# Side-chain replacements in a minibinder against an MPN domain

A methionine, its flexible, nonpolar side chain projecting from a helix, distinguished the site studied here. It belonged to an MPN domain-containing protein from Acidobacteriota, and the sequence used may represent a single domain of that target.

Target sequence: MLNSGAMPDDAIRPAPIAPYPAEAPPAGEPARRQKKVREPPATVLLPRDKLLRFGAAVLGQAELVAVLLGTGTKGRSVNLIAEDLVAQHGGQGLLGLSLDEWAQKKGVGRVKAARMLAAFELGRRLLAPQAEEPRISSPAEAYALVRDLKRARKEHLISLYLDAQNRLICRETVSIGSLNTTRTHPREVLQPAIVNSALAFILVHNHPSGSLDPSRDDVEFTRTMARAGELMGISLYDHIIVSRRGFVSLKERGLL

Starting minibinder, 63 residues: SLAEEFERAAKYVLEKYREFVRSGGEGLSPEERRATYQASQDAFNVLFDALDQLLALEAAANS

Predicted starting complex, target first:
Amino acid sequence: MLNSGAMPDDAIRPAPIAPYPAEAPPAGEPARRQKKVREPPATVLLPRDKLLRFGAAVLGQAELVAVLLGTGTKGRSVNLIAEDLVAQHGGQGLLGLSLDEWAQKKGVGRVKAARMLAAFELGRRLLAPQAEEPRISSPAEAYALVRDLKRARKEHLISLYLDAQNRLICRETVSIGSLNTTRTHPREVLQPAIVNSALAFILVHNHPSGSLDPSRDDVEFTRTMARAGELMGISLYDHIIVSRRGFVSLKERGLL
Amino acid sequence: SLAEEFERAAKYVLEKYREFVRSGGEGLSPEERRATYQASQDAFNVLFDALDQLLALEAAANS
């Protein structure tokens, strides 16, 4: 018996790689350790020491940049480098710098540039608003998620994975090149569906020729995938063909 | 039957993949995580081998 609800979401989705836990020294809990009463003036504390003692929230933008850069160069402290970067670009401007642009900054080589980009990208992903993904309830709505394929010069086979509310979990490129529907094994579509806790999926491929007519191989592949999905409790909702002329739905054509 | 073998394989995949996901947060050694990952991949191999057999039987019956 196949059970579409047998796989709990947390059981089949890889855990995200958590950020390195920092042991936060302030913790908030009173400790038996006596607090040192002889605190140096704030103008003497280096940004890393300030962070360790008082937490990240008390640091200004340049101080945070200095902590991330880690070290300065001969003749320029990391604090000076960070202050110049913030003065030149502003905090928001730093978000727009490419790897090459970062690496060309005085006192920032390729390793420090990569560290800055990784930190900013991690922050962007973790702090981005979690907007509810729209439901995908029609071939037109599915097509809206793959219109970039209209002009693709090679054939791409794509799978859109959906949750129990028909919201997009992710889009995966299954294969690129000729004969995709002849050479693609069901595992290449269904294993990612299991890993992503999908309950449904939509297949998409484009025809660089401009034709919207499904081939015999397209139809046979679609039916094989629908049956394989049925056995695994993961529904194939449709197969969309895309070209510069628009799209067709194999489901609407009665081919599914 | 092959359908019963397929159902057992699907349950086994769920169990072994769940162990792998859990191992990412459990403080296991790198070797232990690699072993649990490999066990999940072996389970996927068993499942898709069974799927292939079911699909092949259905194709032969329809031809």

No experiments informed this work, and all structures and binding effects were computational predictions.

In the starting model this methionine, Met232, formed a hydrophobic surface with target Leu190, Ile194, Ala228 and Leu231, bordered by Arg187, Gln191 and Arg227. The binder laid its second helix across the site, from Phe44 to Glu58, while its first helix contributed Phe6 and Tyr17. Each mutant of the binder was built from, and compared with, the best design up to that point, termed the reference.

(1) The Phe48→Tyr mutant was predicted to lose much of its affinity for the target. Phe48, in the second helix, had rested against target Arg187, Leu190, Gln191 and Met232, whereas the mutant could not be placed reliably. The added hydroxyl was presumably costly to accommodate among largely nonpolar neighbours.

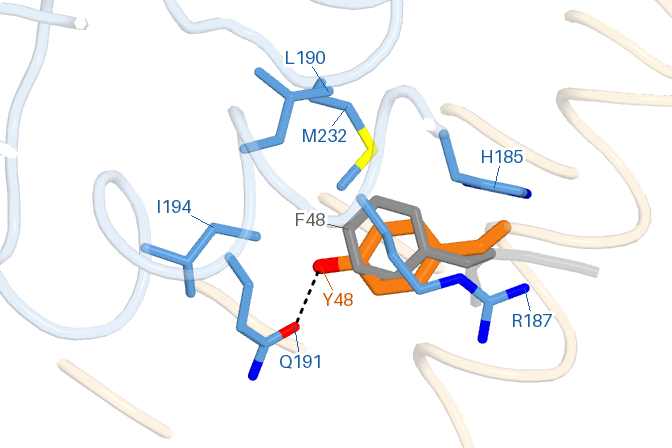
Phe48→Tyr, with the old side chain in gray, the new one in orange, and target residues including Arg187, Leu190 and Met232 in blue. Throughout, dashed lines are the polar contacts of just the one model drawn; some don't hold up in repeat predictions, and the text doesn't count them.

(2) Modelled binding after Phe48→Leu/Leu51→Pro/Leu55→Glu was, tentatively, much reduced. No dependable complex emerged. Besides the loss of the Phe48 ring, the mutant gave up Leu51, which had touched target Ala228 and Leu231, and Leu55, which had met target Arg227. Proline may also have distorted the second helix, but these effects could not be separated.

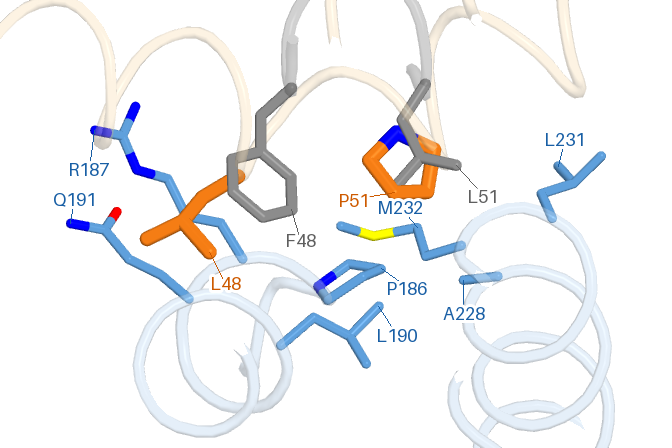
Phe48→Leu/Leu51→Pro beside target Leu190, Ala228, Leu231 and Met232.

(3) Checked in silico, Glu7→Asp appeared to make little difference. The first-helix glutamate had no persistent partner, and the shorter aspartate only grazed target Met1 in a shifted pose. The reference was retained.

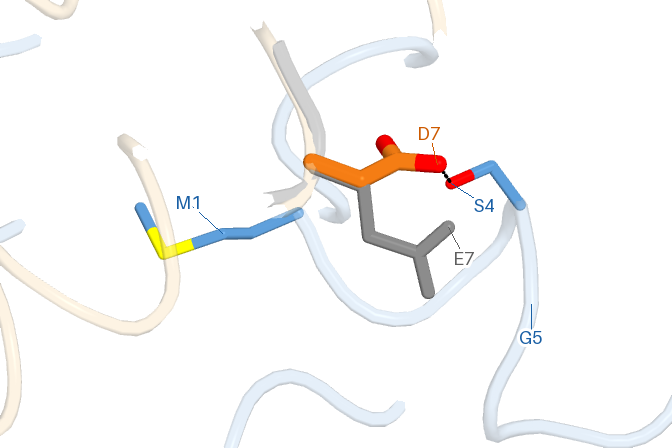
Glu7→Asp with target Met1, Ser4 and Gly5.

(4) Arg18→Lys was computed to be a probably neutral change and was not kept. Although the binder shifted, neither positively charged side chain engaged the target consistently from this first-helix position.

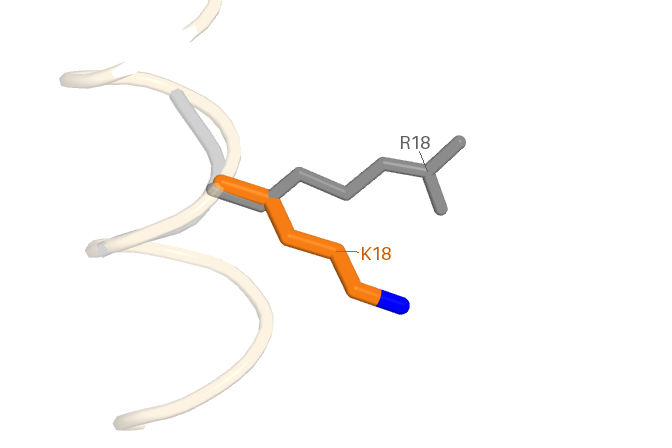
Arg18→Lys, with no target residue near enough to be drawn.

(5) The Arg18→Leu/Phe48→Asn/Leu55→Phe mutant was expected to suffer a large loss of affinity. It had no trustworthy binding arrangement. A small polar amide was plausibly a poor substitute for Phe48 against target Leu190 and Met232, although the bulkier residue near target Arg227, or the replacement of Arg18, could have contributed.

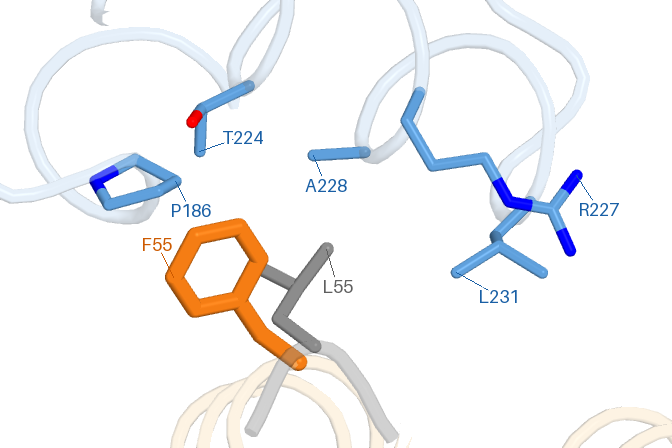
Leu55→Phe among target Thr224, Arg227, Ala228 and Leu231.

(6) Predicted binding after Asn45→Gln was provisionally unchanged. Both second-helix amides formed a hydrogen bond to target Arg187, suggesting that a shift in pose absorbed the extra methylene. The replacement was not adopted.

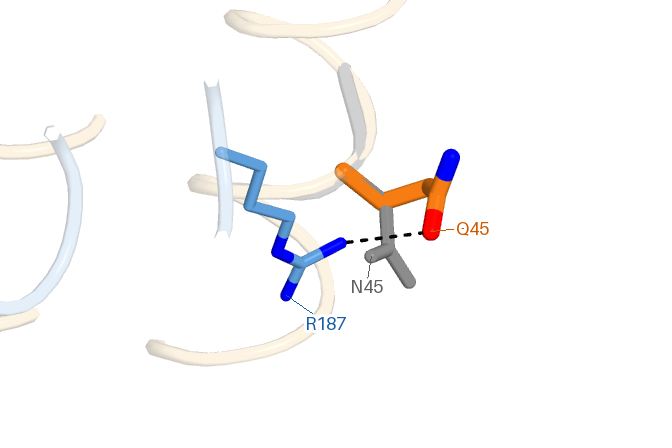
Asn45→Gln next to target Arg187.

(7) Examined in silico, Phe48→His looked like a severe downgrade. The packing against target Leu190 and Met232 gave way to an uncertain placement. Because histidine is aromatic but smaller and more polar than phenylalanine, a ring alone seemed insufficient here.

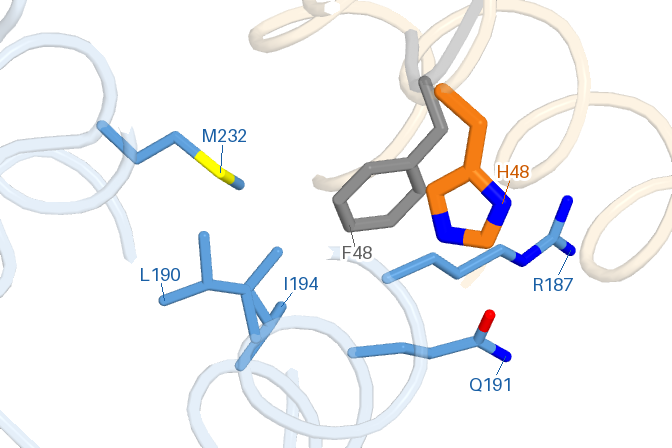
Phe48→His with target Arg187, Leu190, Gln191, Ile194 and Met232.

(8) Arg18→Glu/Phe44→Leu/Glu58→Val was predicted to give what was probably a far worse binder. Phe44 had lain against target Gln191 and Ile194, and Glu58 had formed a salt bridge with target Arg227, which valine cannot make. With no reliable structure for the mutant, neither loss could be distinguished from the charge reversal at binder position 18.

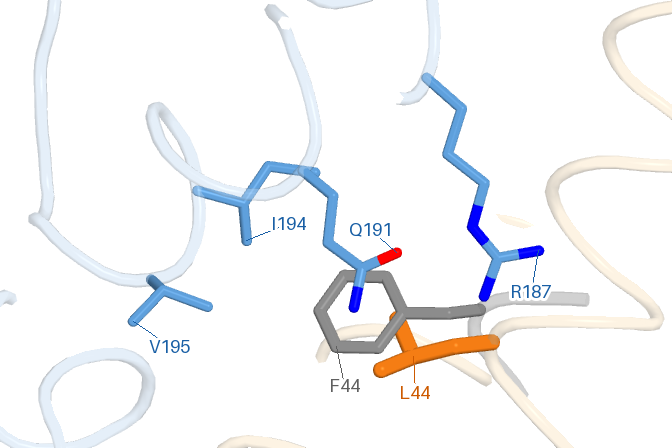
Phe44→Leu near target Arg187, Gln191, Ile194 and Val195.

(9) The Phe48→Trp mutant was predicted to keep roughly the affinity of the reference, which stayed in place. In a shifted pose, the indole preserved the phenylalanine's contacts, reached target Ile194 and hydrogen-bonded to target Gln191. The position therefore seemed to accept a large, mostly nonpolar ring if any polar group found a partner, as the tyrosine hydroxyl perhaps could not.

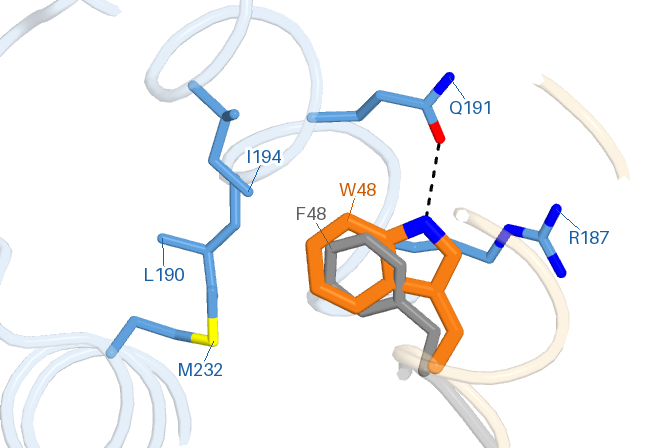
Phe48→Trp with target Arg187, Leu190, Gln191, Ile194 and Met232.

(10) Computed binding after Glu7→Met/Val21→Leu/Gln41→Met was tentatively reduced. Binder positions 7 and 21 in the first helix lacked lasting contacts before and after, and position 41 in the second only brushed target Arg187 and Gln191 with either side chain. The pose shifted, but the contacts did not explain the decline.

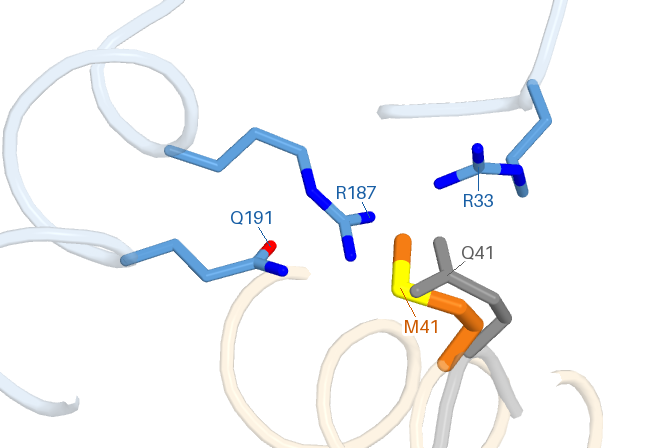
Gln41→Met with target Arg33, Arg187 and Gln191.

(11) Tested in silico, Phe6→Arg looked like a downgrade. Phe6 had packed against target Leu231 and Met232, whereas the arginine found no stable partner and the binder adopted a different pose. A charged side chain was probably ill suited to covering this nonpolar patch.

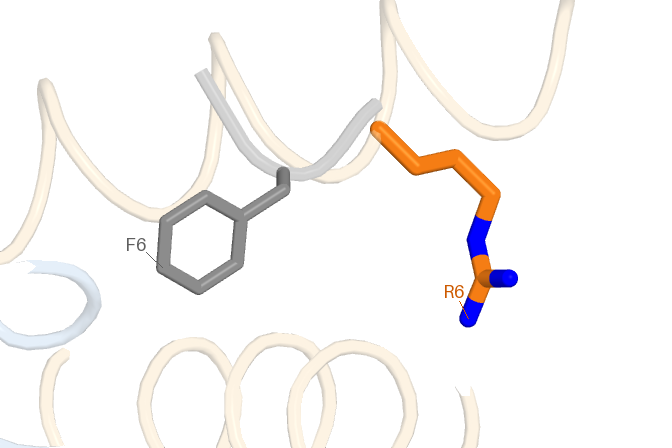
Phe6→Arg, with no target residue within drawing distance.

(12) Leu14→Phe/Phe44→Thr/Asn45→Gln was modelled as probably a much weaker binder. Its position on the target was unresolved. Since Asn45→Gln alone had been neutral, suspicion fell on the loss of the Phe44 ring from target Gln191 and Ile194, or on added bulk at binder position 14, previously without a regular contact.

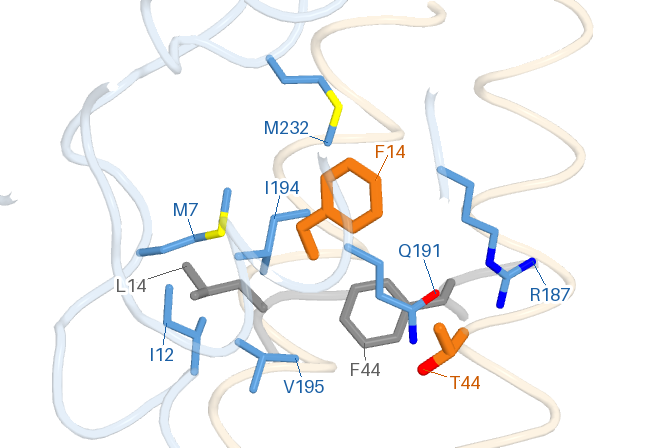
Leu14→Phe/Phe44→Thr with target residues including Gln191, Ile194, Val195 and Met232.

(13) The Phe6→Tyr/Asn45→Tyr/Leu51→Ala mutant was predicted to lose affinity heavily. It added a hydroxyl near target Leu231 and Met232, removed the amide bonded to target Arg187, and shortened the side chain covering target Ala228 and Leu231. Any of these might have accounted for the absence of a credible complex.

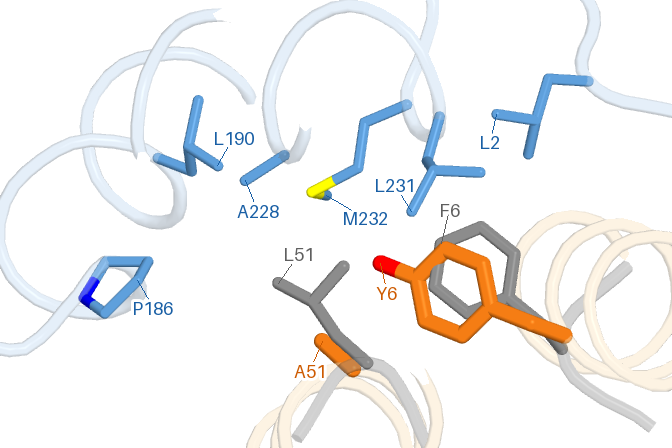
Phe6→Tyr/Leu51→Ala beside target Leu190, Ala228, Leu231 and Met232.

(14) Predicted binding after Tyr17→Trp/Phe44→Gln/Phe48→Glu was, provisionally, greatly reduced. No convincing pose remained. Polar and charged groups had replaced the phenylalanines facing target Leu190, Ile194 and Met232, likely undermining hydrophobic burial, though enlarging Tyr17 beside target Val195 may also have mattered.

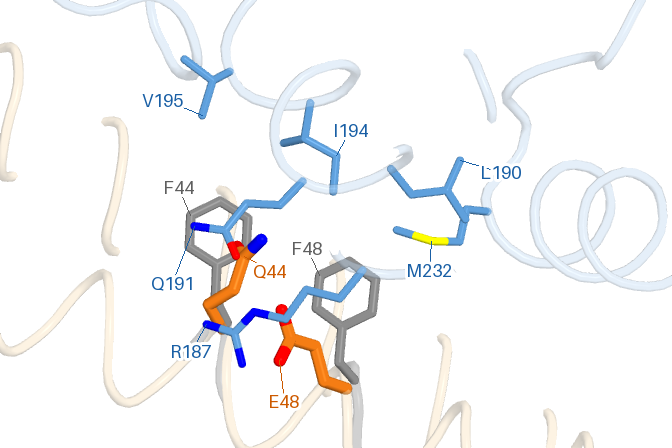
Phe44→Gln/Phe48→Glu with target Arg187, Leu190, Gln191, Ile194 and Met232.

(15) Checked in silico, Leu14→Ile looked like an upgrade, and it became the reference. Where leucine had made no sustained contact, isoleucine packed against target Ile194. The binder shifted, bringing its Arg18 against target Ser197 and giving up the hydrogen bond from its Asp52 to target His185. As the two side chains are isomers, the benefit probably arose from shape, with the β-branch helping the first helix settle against the site.

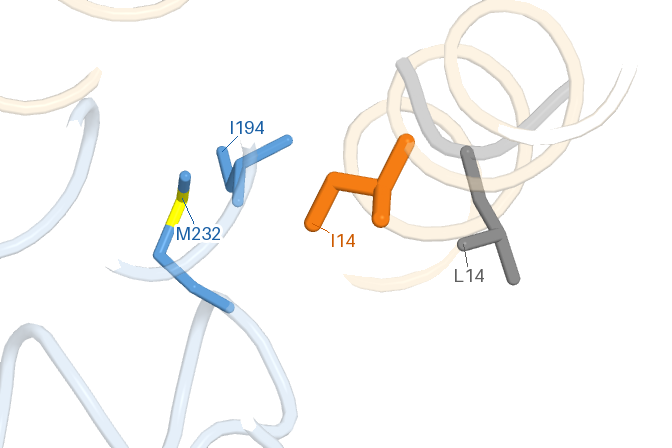
Leu14→Ile with target Ile194 and Met232.

(16) Ser40→Phe/Asn45→Ser/Gln53→Glu was computed to give a probably better binder and was carried forward together with Ile14. Second-helix positions 40 and 53 had no consistent target contact in either form, and Ser45 merely skimmed target Arg187, to which the asparagine had been hydrogen-bonded. As the pose shifted, binder Tyr37 met target Ala87, binder Gln41 hydrogen-bonded to target Gln191, and binder Leu51 reached target Met232, while binder Tyr17 left target Val195. The gain thus seemed indirect and could not be assigned to any one replacement.

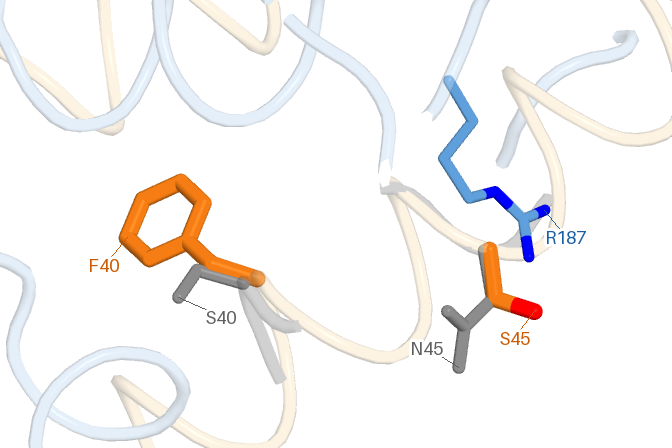
Ser40→Phe/Asn45→Ser with target Arg187.

The best design overall carried Leu14→Ile/Ser40→Phe/Asn45→Ser/Gln53→Glu. It was predicted to bind far better than the starting design, and its interface was modelled with confidence.

Final sequence: SLAEEFERAAKYVIEKYREFVRSGGEGLSPEERRATYQAFQDAFSVLFDALDELLALEAAANS

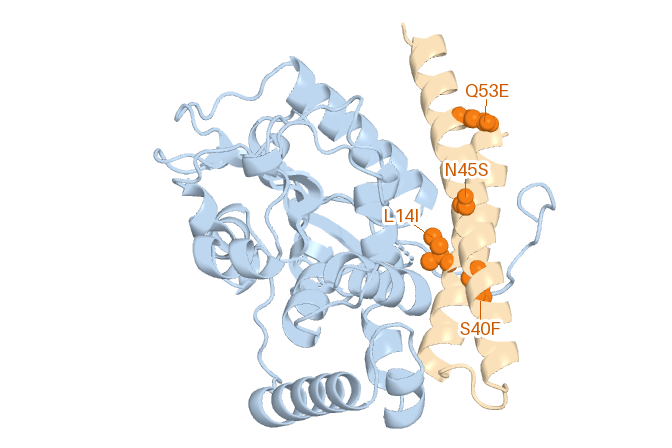
The final complex, with the target in pale blue, the binder in pale orange and the side chains that differ from the start as orange spheres.

Taken together, the predictions favoured a binder that covered the hydrophobic surface around target Ile194, Leu231 and Met232 with both helices. Binder position 48 called for a large, mostly nonpolar ring, either phenylalanine or tryptophan. In the first helix, phenylalanine was preferred to arginine at position 6, and isoleucine to leucine at position 14. Binder Tyr17 and Phe44 covered target Ile194, while binder Leu51, Leu54 and Leu55 lined the target helix running from Arg227 to Met232. These positions also appeared to suit aromatic or aliphatic side chains, although none was varied alone.

Polar contacts edged this core in the final model. Binder Arg18 hydrogen-bonded to the target backbone at Ala193 and Ala198, and binder Tyr37 did so at Ala87. Binder Gln41 paired with target Gln191, and binder Glu58 kept its salt bridge with target Arg227. The original hydrogen bonds to target His185 and Arg187, by contrast, seemed expendable. The predictions disfavoured tyrosine or histidine at binder position 48, arginine at position 6, and combinations that made Phe44, Phe48 or Leu51 smaller or more polar.